Mutational analysis of a nanobody against a bacterial cupin protein

The target was a bacterial cupin type-2 domain-containing protein.

Target sequence: MEIKVKNLQTALSAIDAYWSPAILASLNGQDVRIAKLKGEFPWHQHDNEDELFFVIKGHLFIDLEAETLDLKEGELVVIPRGTQHRPRSLEEVHILLFEPSGTLNTGNTTNEFTKKELKDLR

Starting nanobody sequence: EVQLVESGGGVVQPGGSLRLSCAASGFTFSSAFMAWYRQAAGIERELIASIYRSGTTEYVDSVKGRFTISRDNSENTMYLQMNSLRAEDTGLYYCARLGSAGTLKDYWGQGTLVTVSS

A model of the two together, with the target as the first chain:
Amino acid sequence: MEIKVKNLQTALSAIDAYWSPAILASLNGQDVRIAKLKGEFPWHQHDNEDELFFVIKGHLFIDLEAETLDLKEGELVVIPRGTQHRPRSLEEVHILLFEPSGTLNTGNTTNEFTKKELKDLR
Amino acid sequence: EVQLVESGGGVVQPGGSLRLSCAASGFTFSSAFMAWYRQAAGIERELIASIYRSGTTEYVDSVKGRFTISRDNSENTMYLQMNSLRAEDTGLYYCARLGSAGTLKDYWGQGTLVTVSS
Repeated sequence: MEIKVKNLQTALSAIDAYWSPAILASLNGQDVRIAKLKGEFPWHQHDNEDELFFVIKGHLFIDLEAETLDLKEGELVVIPRGTQHRPRSLEEVHILLFEPSGTLNTGNTTNEFTKKELKDLR
Repeated sequence: EVQLVESGGGVVQPGGSLRLSCAASGFTFSSAFMAWYRQAAGIERELIASIYRSGTTEYVDSVKGRFTISRDNSENTMYLQMNSLRAEDTGLYYCARLGSAGTLKDYWGQGTLVTVSS
């Protein structure tokens, strides 16, 4: 496999839809993914996957059942498997995700936000 | 095709009320992130209120307590109830659909004019 340096800003420029993660890199059976978000994602959980959210630029809220997490630029959180959560932002936010390959973005639900095939930027 | 049609604008005295409507078509309204923007002459369009798919609302400070955004998913319609209107509320009011899952494009109506004159 060829060793490639990835630039987040360059990769983000290839994102052409909100809530549509692209695969930036893969390691140890997991993906580094990037996305642009705006608005409110459906409540969901991942039965078998922990999911890392990292804010590259902007301001992300993640609603949990008991609280709302407030993530600013440069902050990250791991949402453990089985945790109901709902990402949202008033303005466009750029994020990096780290999660097992094959993780479905809507988790245990299917709706118009579901992306079964992801743009491959590897 | 996405269509957003605003109505309900008009001329009103300071302290008065208006209710704006935005009729939506061409997309799944119940899952959309919707907002009202306004534009005064010579100024950039500004966000004033937004409503998430869940029904959770947010307002800019200048309209908090005076304006109420709402949605009726069965009629594919968003509303803005504007009370205690002030001269500075004068402008063209736009309905917007934001944050679409299939694009980076936001969608706008043609606008409805609100004039608050003393």

All structures and binding effects described here were computed, and none was measured.

The mutant Y52E+G99V+T103Y was predicted to bind much more weakly than the starting design, which remained the parent sequence. In the parent, binder Y52 in CDR2 lay against target G39, E40 and R88, while G99 and T103 in CDR3 only grazed the surface. The mutant could not be placed reliably. Exchanging an aromatic ring for a carboxylate beside target E40 may have been costly, but the mutations were not separated.

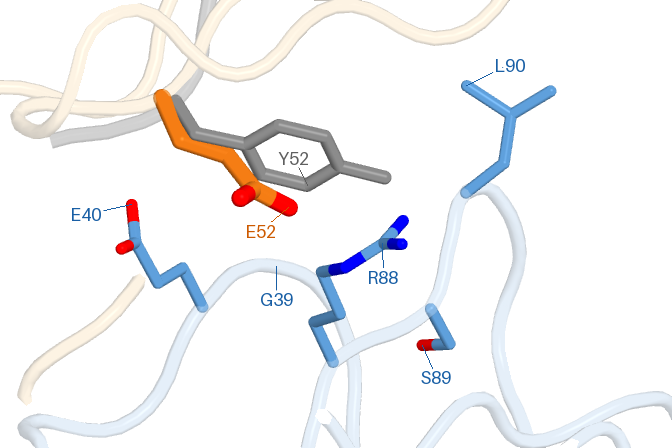
Y52E beside target G39, E40 and R88, with the old side chain in gray, the new one in orange and target residues in blue. Only one of the repeated predictions is pictured each time, with dashes for its possible hydrogen bonds; the text counts only contacts that most of the models share.

Predicted binding was greatly reduced by G99H+L104I. Binder L104 in CDR3 had rested on target D16, A17, Y18 and K36, and G99 had lain near target Y18 and K38. No dependable model of the new complex emerged, so crowding by histidine and a poor fit of the β-branched isoleucine were both only possibilities.

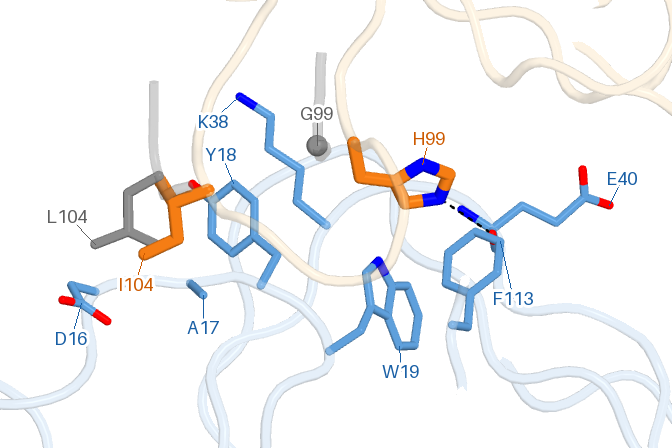
L104I and G99H with target D16 to W19 and K38.

F33H+T103V+L104D was strongly disfavored by the calculation. Binder F33 in CDR1 had covered target K38, G39 and L90. The mutant's position was uncertain, but two hydrophobic contact residues had become polar, and the aspartate at 104 could have been repelled by target D16.

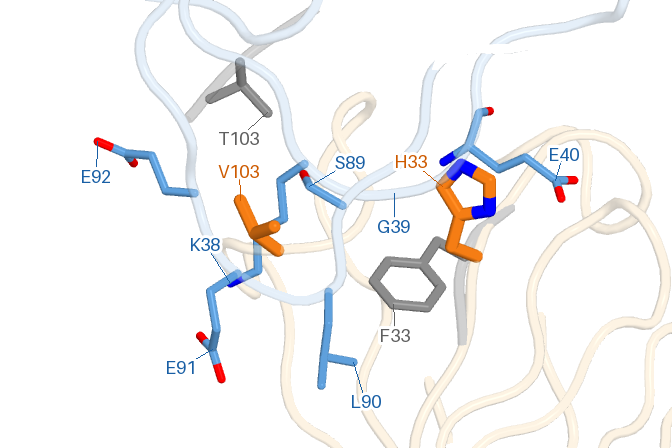
F33H and T103V laid onto the parent's pose, near target K38, G39 and L90.

Predicted affinity was lower for the CDR3 mutant S100I+A101V+L104E. In the parent sequence, S100 brushed target Y18 and A101 contacted target F113. The new contacts could not be established. Replacing the well-packed L104 with a charged residue was a plausible cause, although the other mutations may have contributed.

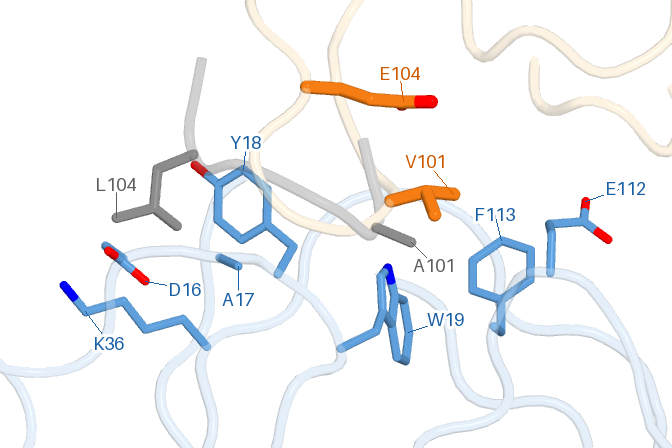
A101V and L104E with target D16 to W19, K36 and F113.

S100I alone left predicted binding essentially unchanged and was not retained. Isoleucine, like serine, only skimmed target Y18, leaving little opportunity to bury its larger side chain. Elsewhere, gains that included a salt bridge from binder R53 to target E112 appeared to balance losses that included the hydrogen bond from binder S31 to the same glutamate.

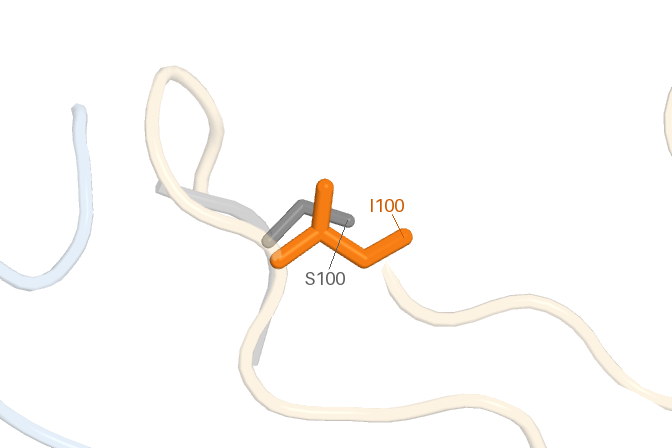
S100I, with no target residue close enough to be drawn.

E58Y was predicted to strengthen binding, and this mutant became the parent sequence. Binder E58 in CDR2 had formed a salt bridge with target R88. The tyrosine instead lay against target L90, which lost its contact with the binder's framework residue L47, and binder Y52 gained a hydrogen bond to the L90 backbone. Covering a hydrophobic side chain was perhaps worth more than the ion pair, since surface salt bridges compete with water.

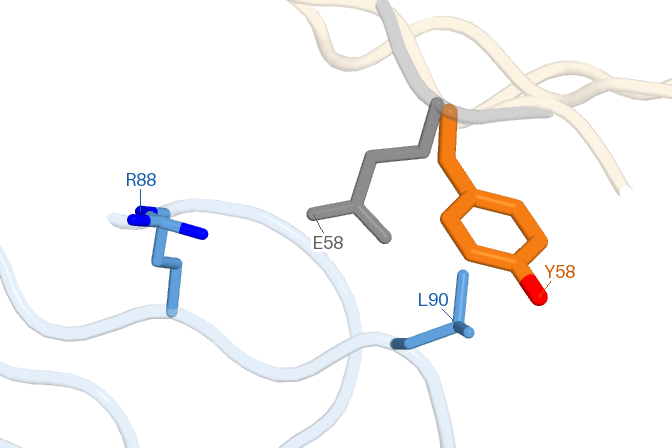
E58Y with target R88 and L90.

The mutant Y52F+S100I+A101V was predicted to bind more tightly than this new parent, and all three mutations were carried forward. Without the hydroxyl, binder F52 lost the hydrogen bond to target L90 but packed against that residue, while staying in contact with target G39, E40, R88 and S89. Binder V101 offered a larger nonpolar group to target F113, and I100 stayed peripheral. The earlier neutral result for S100I pointed toward positions 52 and 101, although neither was isolated.

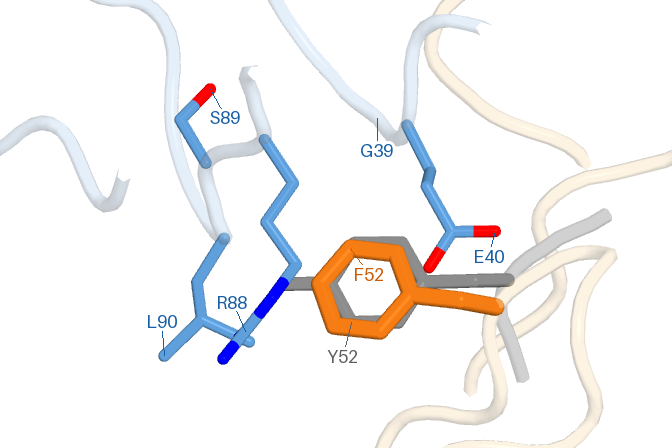
Y52F among target G39, E40, R88, S89 and L90.

S31P+F52W+I100V was predicted to weaken binding sharply. Binder W52 reached the same target residues as F52, V100 remained at the edge of target Y18, and P31 gave up only a glancing contact with target E112. These small differences did not explain so large an effect.

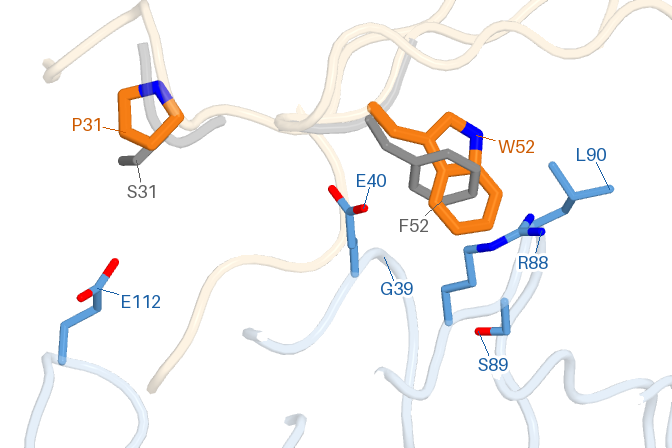
F52W and S31P with target G39, E40, R88 to L90 and E112.

The single mutation F33A gave a far lower predicted affinity. It removed the binder ring that had rested on target K38 and G39, and no reliable binding mode remained. A flat aromatic group can cover both the aliphatic part of a lysine and the exposed backbone of a glycine, and alanine was probably too small to do so.

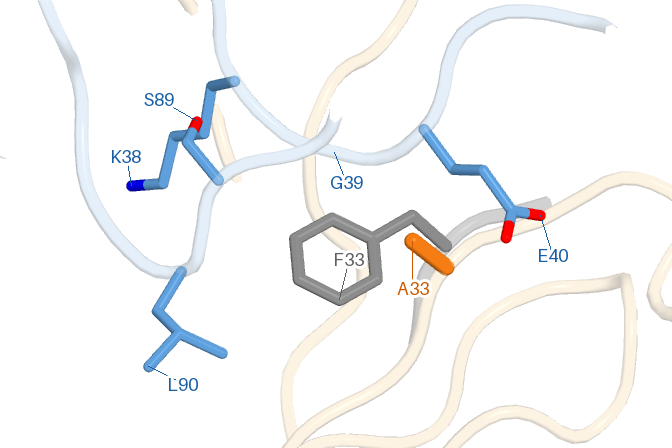
F33A beside target K38, G39 and L90.

The calculation strongly disfavored F52V+S54G+G99E. Binder S54 had hydrogen-bonded to target E40 through both its backbone and its side chain, and F52 had packed against the same region. The mutant could not be positioned with confidence. Loss of the ring, loss of the hydroxyl and a new charge near target Y18 and W19 could each have played a part.

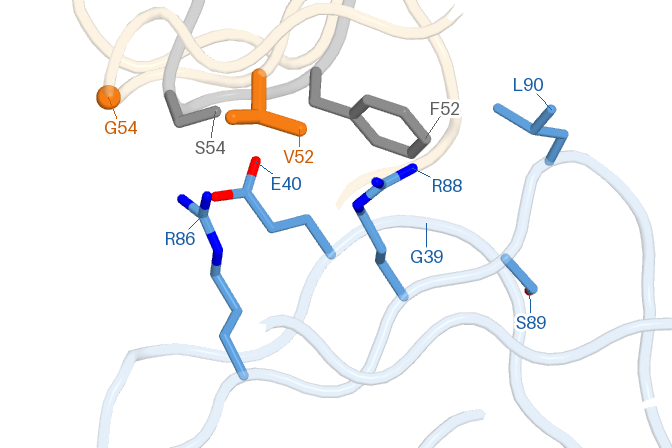
F52V and S54G with target G39, E40, R86 and R88.

Predicted binding was reduced for I100T+L104E. Binder T100 remained marginal to the interface. E104 formed a salt bridge with target K36 and a backbone hydrogen bond with target D16, but it no longer packed against target Y18 and came close to target E92. Repulsion from E92 and the cost of desolvating a carboxylate may have outweighed the new polar contacts.

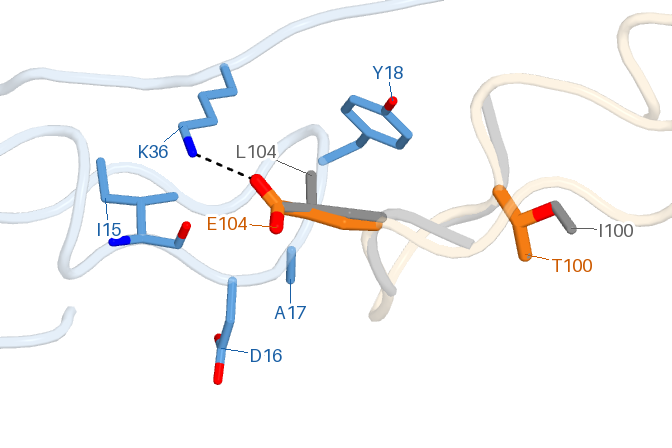
L104E and I100T with target D16, A17, Y18 and K36.

With F52W alone, the nanobody was predicted to bind much more weakly. Tryptophan kept the contacts with target E40, R88 and L90 but lost those with G39 and S89, while binder R53 gained a backbone hydrogen bond to target E40. The indole was probably too bulky to sit as well as a phenyl ring, which could also account for the result with S31P+F52W+I100V.

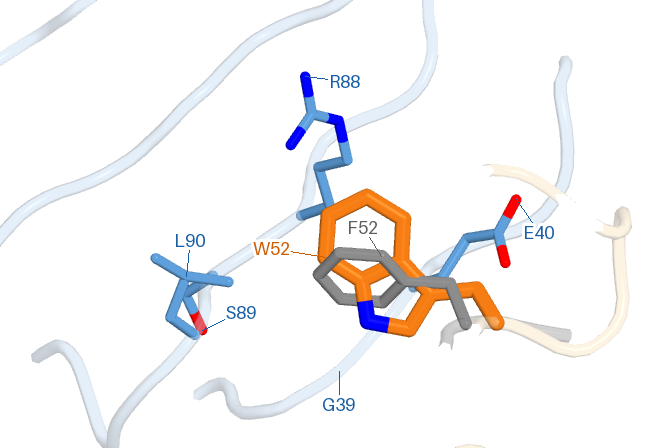
F52W among target G39, E40, R88, S89 and L90.

R53A+V101I+L104E had a lower predicted affinity than the parent sequence. Binder A53 largely withdrew from target E40, whereas I101 reached target E112 as well as F113. E104 preserved the leucine's packing partners and again bonded to target K36 and D16, yet still lay near target E92. Every mutant containing L104E had been disfavored, consistent with an unsuitable negative charge, although the mutation was never tested alone.

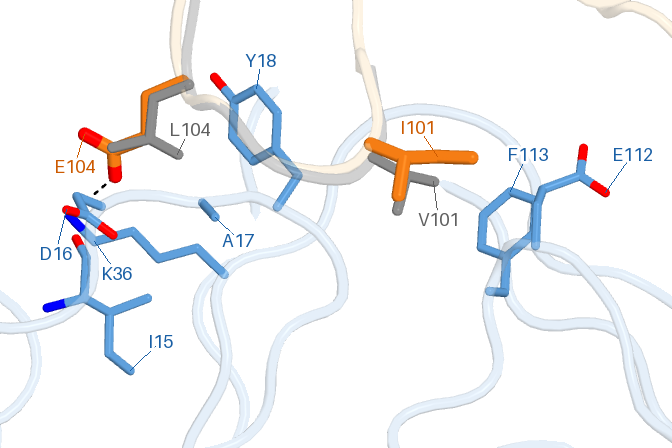
L104E and V101I with target D16, Y18, K36, E112 and F113.

V101F+D106G was predicted to weaken binding greatly. Binder D106 in CDR3 had formed a salt bridge with target K38, which glycine cannot supply, and phenylalanine may have been too large for the space beside target F113. With no trustworthy structure of the mutant complex, these explanations could not be distinguished.

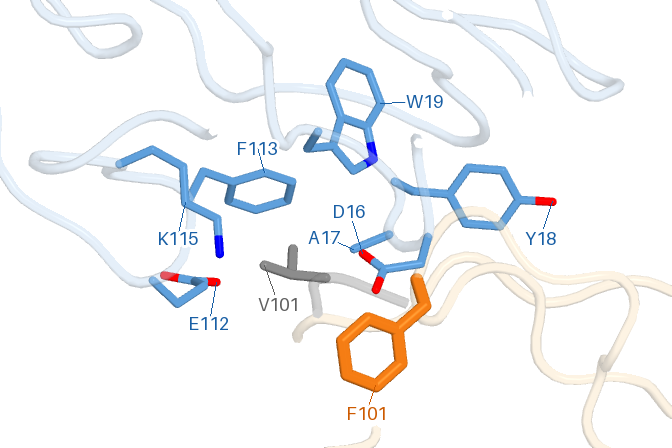
V101F laid onto the parent's pose, near target Y18, W19, E112 and F113.

Predicted affinity was far lower after L104P, and the binding geometry became uncertain. Proline lacks the reach that had let the binder's leucine span target D16, A17, Y18 and K36. It also restricts the backbone and removes an amide hydrogen, so it may have distorted CDR3 as well.

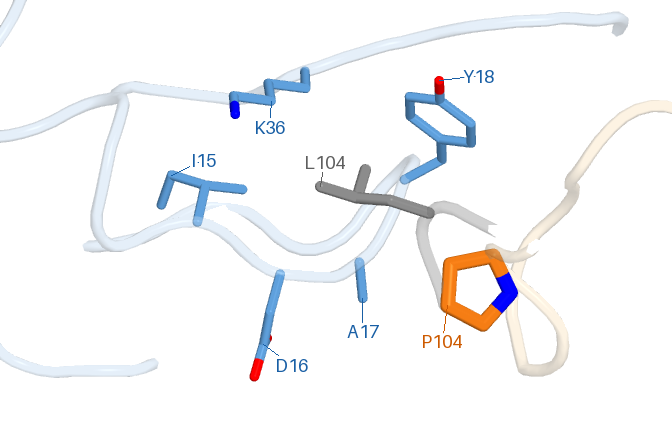
L104P with target I15 to Y18 and K36.

The CDR2 mutant R53P+T56L was favored by the calculation and became the parent sequence. Binder P53 kept the arginine's contact with target E40. T56 had only grazed target E40 and R86, whereas L56 lay against target R88, whose long side chain offers some nonpolar surface. The added packing, a stiffer loop or both could have produced the gain.

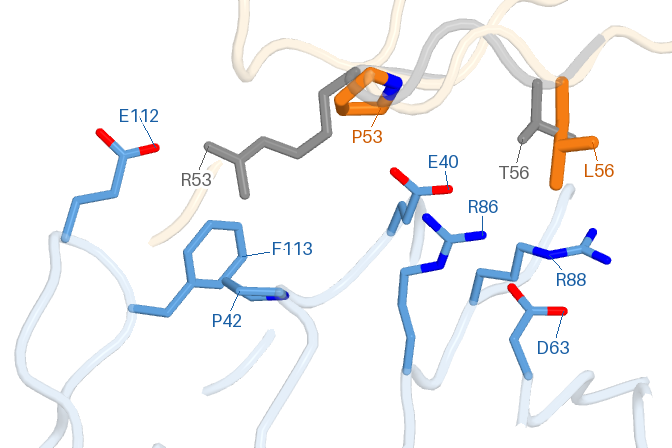
R53P and T56L with target E40, P42, R86 and R88.

T103D reduced predicted binding. Both the old and the new binder residue made a backbone hydrogen bond with target Y18, and the only contact lost was between binder L47 and target L90, elsewhere in the interface. The local contacts therefore gave no clear explanation, although an added negative charge near target D16 may have been unfavorable.

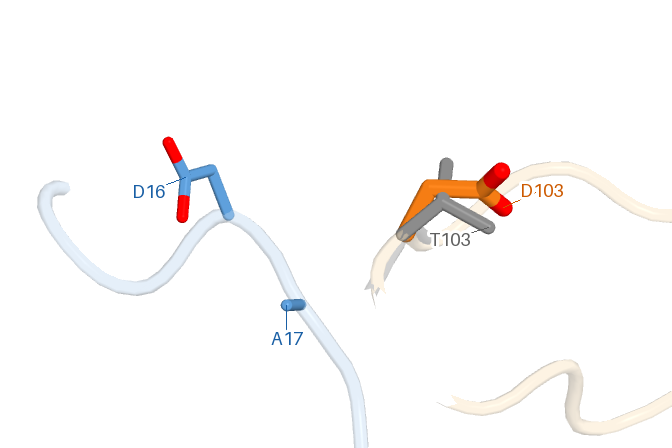
T103D beside target D16 and A17.

L98Y+G99I+L104S was predicted to bind far more weakly than the parent sequence. Binder L98 had rested on target K38, and the G99 backbone had hydrogen-bonded to target W19. The mutant's contacts could not be assigned, but larger residues at 98 and 99 may have crowded the loop, while serine offered little to replace the packing of L104.

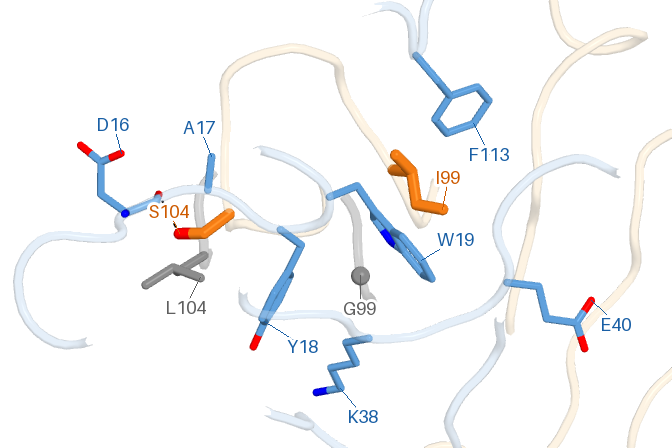
L104S and G99I with target D16 to W19 and K38.

The best design overall was Y52F+R53P+T56L+E58Y+S100I+A101V. It had a confidently modelled interface and was predicted to bind far more tightly than the starting nanobody.

Final sequence: EVQLVESGGGVVQPGGSLRLSCAASGFTFSSAFMAWYRQAAGIERELIASIFPSGLTYYVDSVKGRFTISRDNSENTMYLQMNSLRAEDTGLYYCARLGIVGTLKDYWGQGTLVTVSS

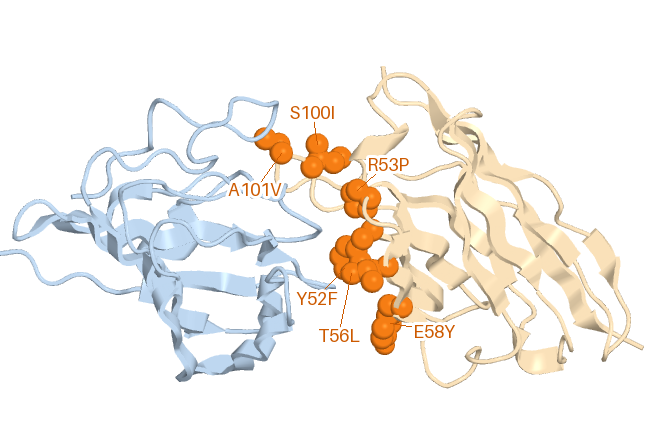
The final complex, with the target in pale blue, the binder in pale orange and side chains that differ from the start as orange spheres.

Overall, the predictions favored closely fitted nonpolar side chains, even against the target's charged residues. Aromatic rings at binder positions 33 and 52 covered target K38 to E40 and R88 to L90, and tyrosine at 58 was preferred to a salt-bridging glutamate. P53 against target E40, L56 against target R88 and V101 against target F113 were favored within combinations, while position 100 appeared to matter little. At 104, leucine suited the target patch formed by D16, A17, Y18 and K36. The favored polar contacts joined binder S31 to target E112, S54 to target E40, D106 to target K38, and the G99 and T103 backbones to target W19 and Y18, respectively.

On the evidence of single mutants, the predictions argued against alanine at binder position 33, tryptophan at 52, aspartate at 103 and proline at 104. Acidic residues at 104 and replacements of G99, S54 or D106 also appeared best avoided, although these were examined only alongside other mutations.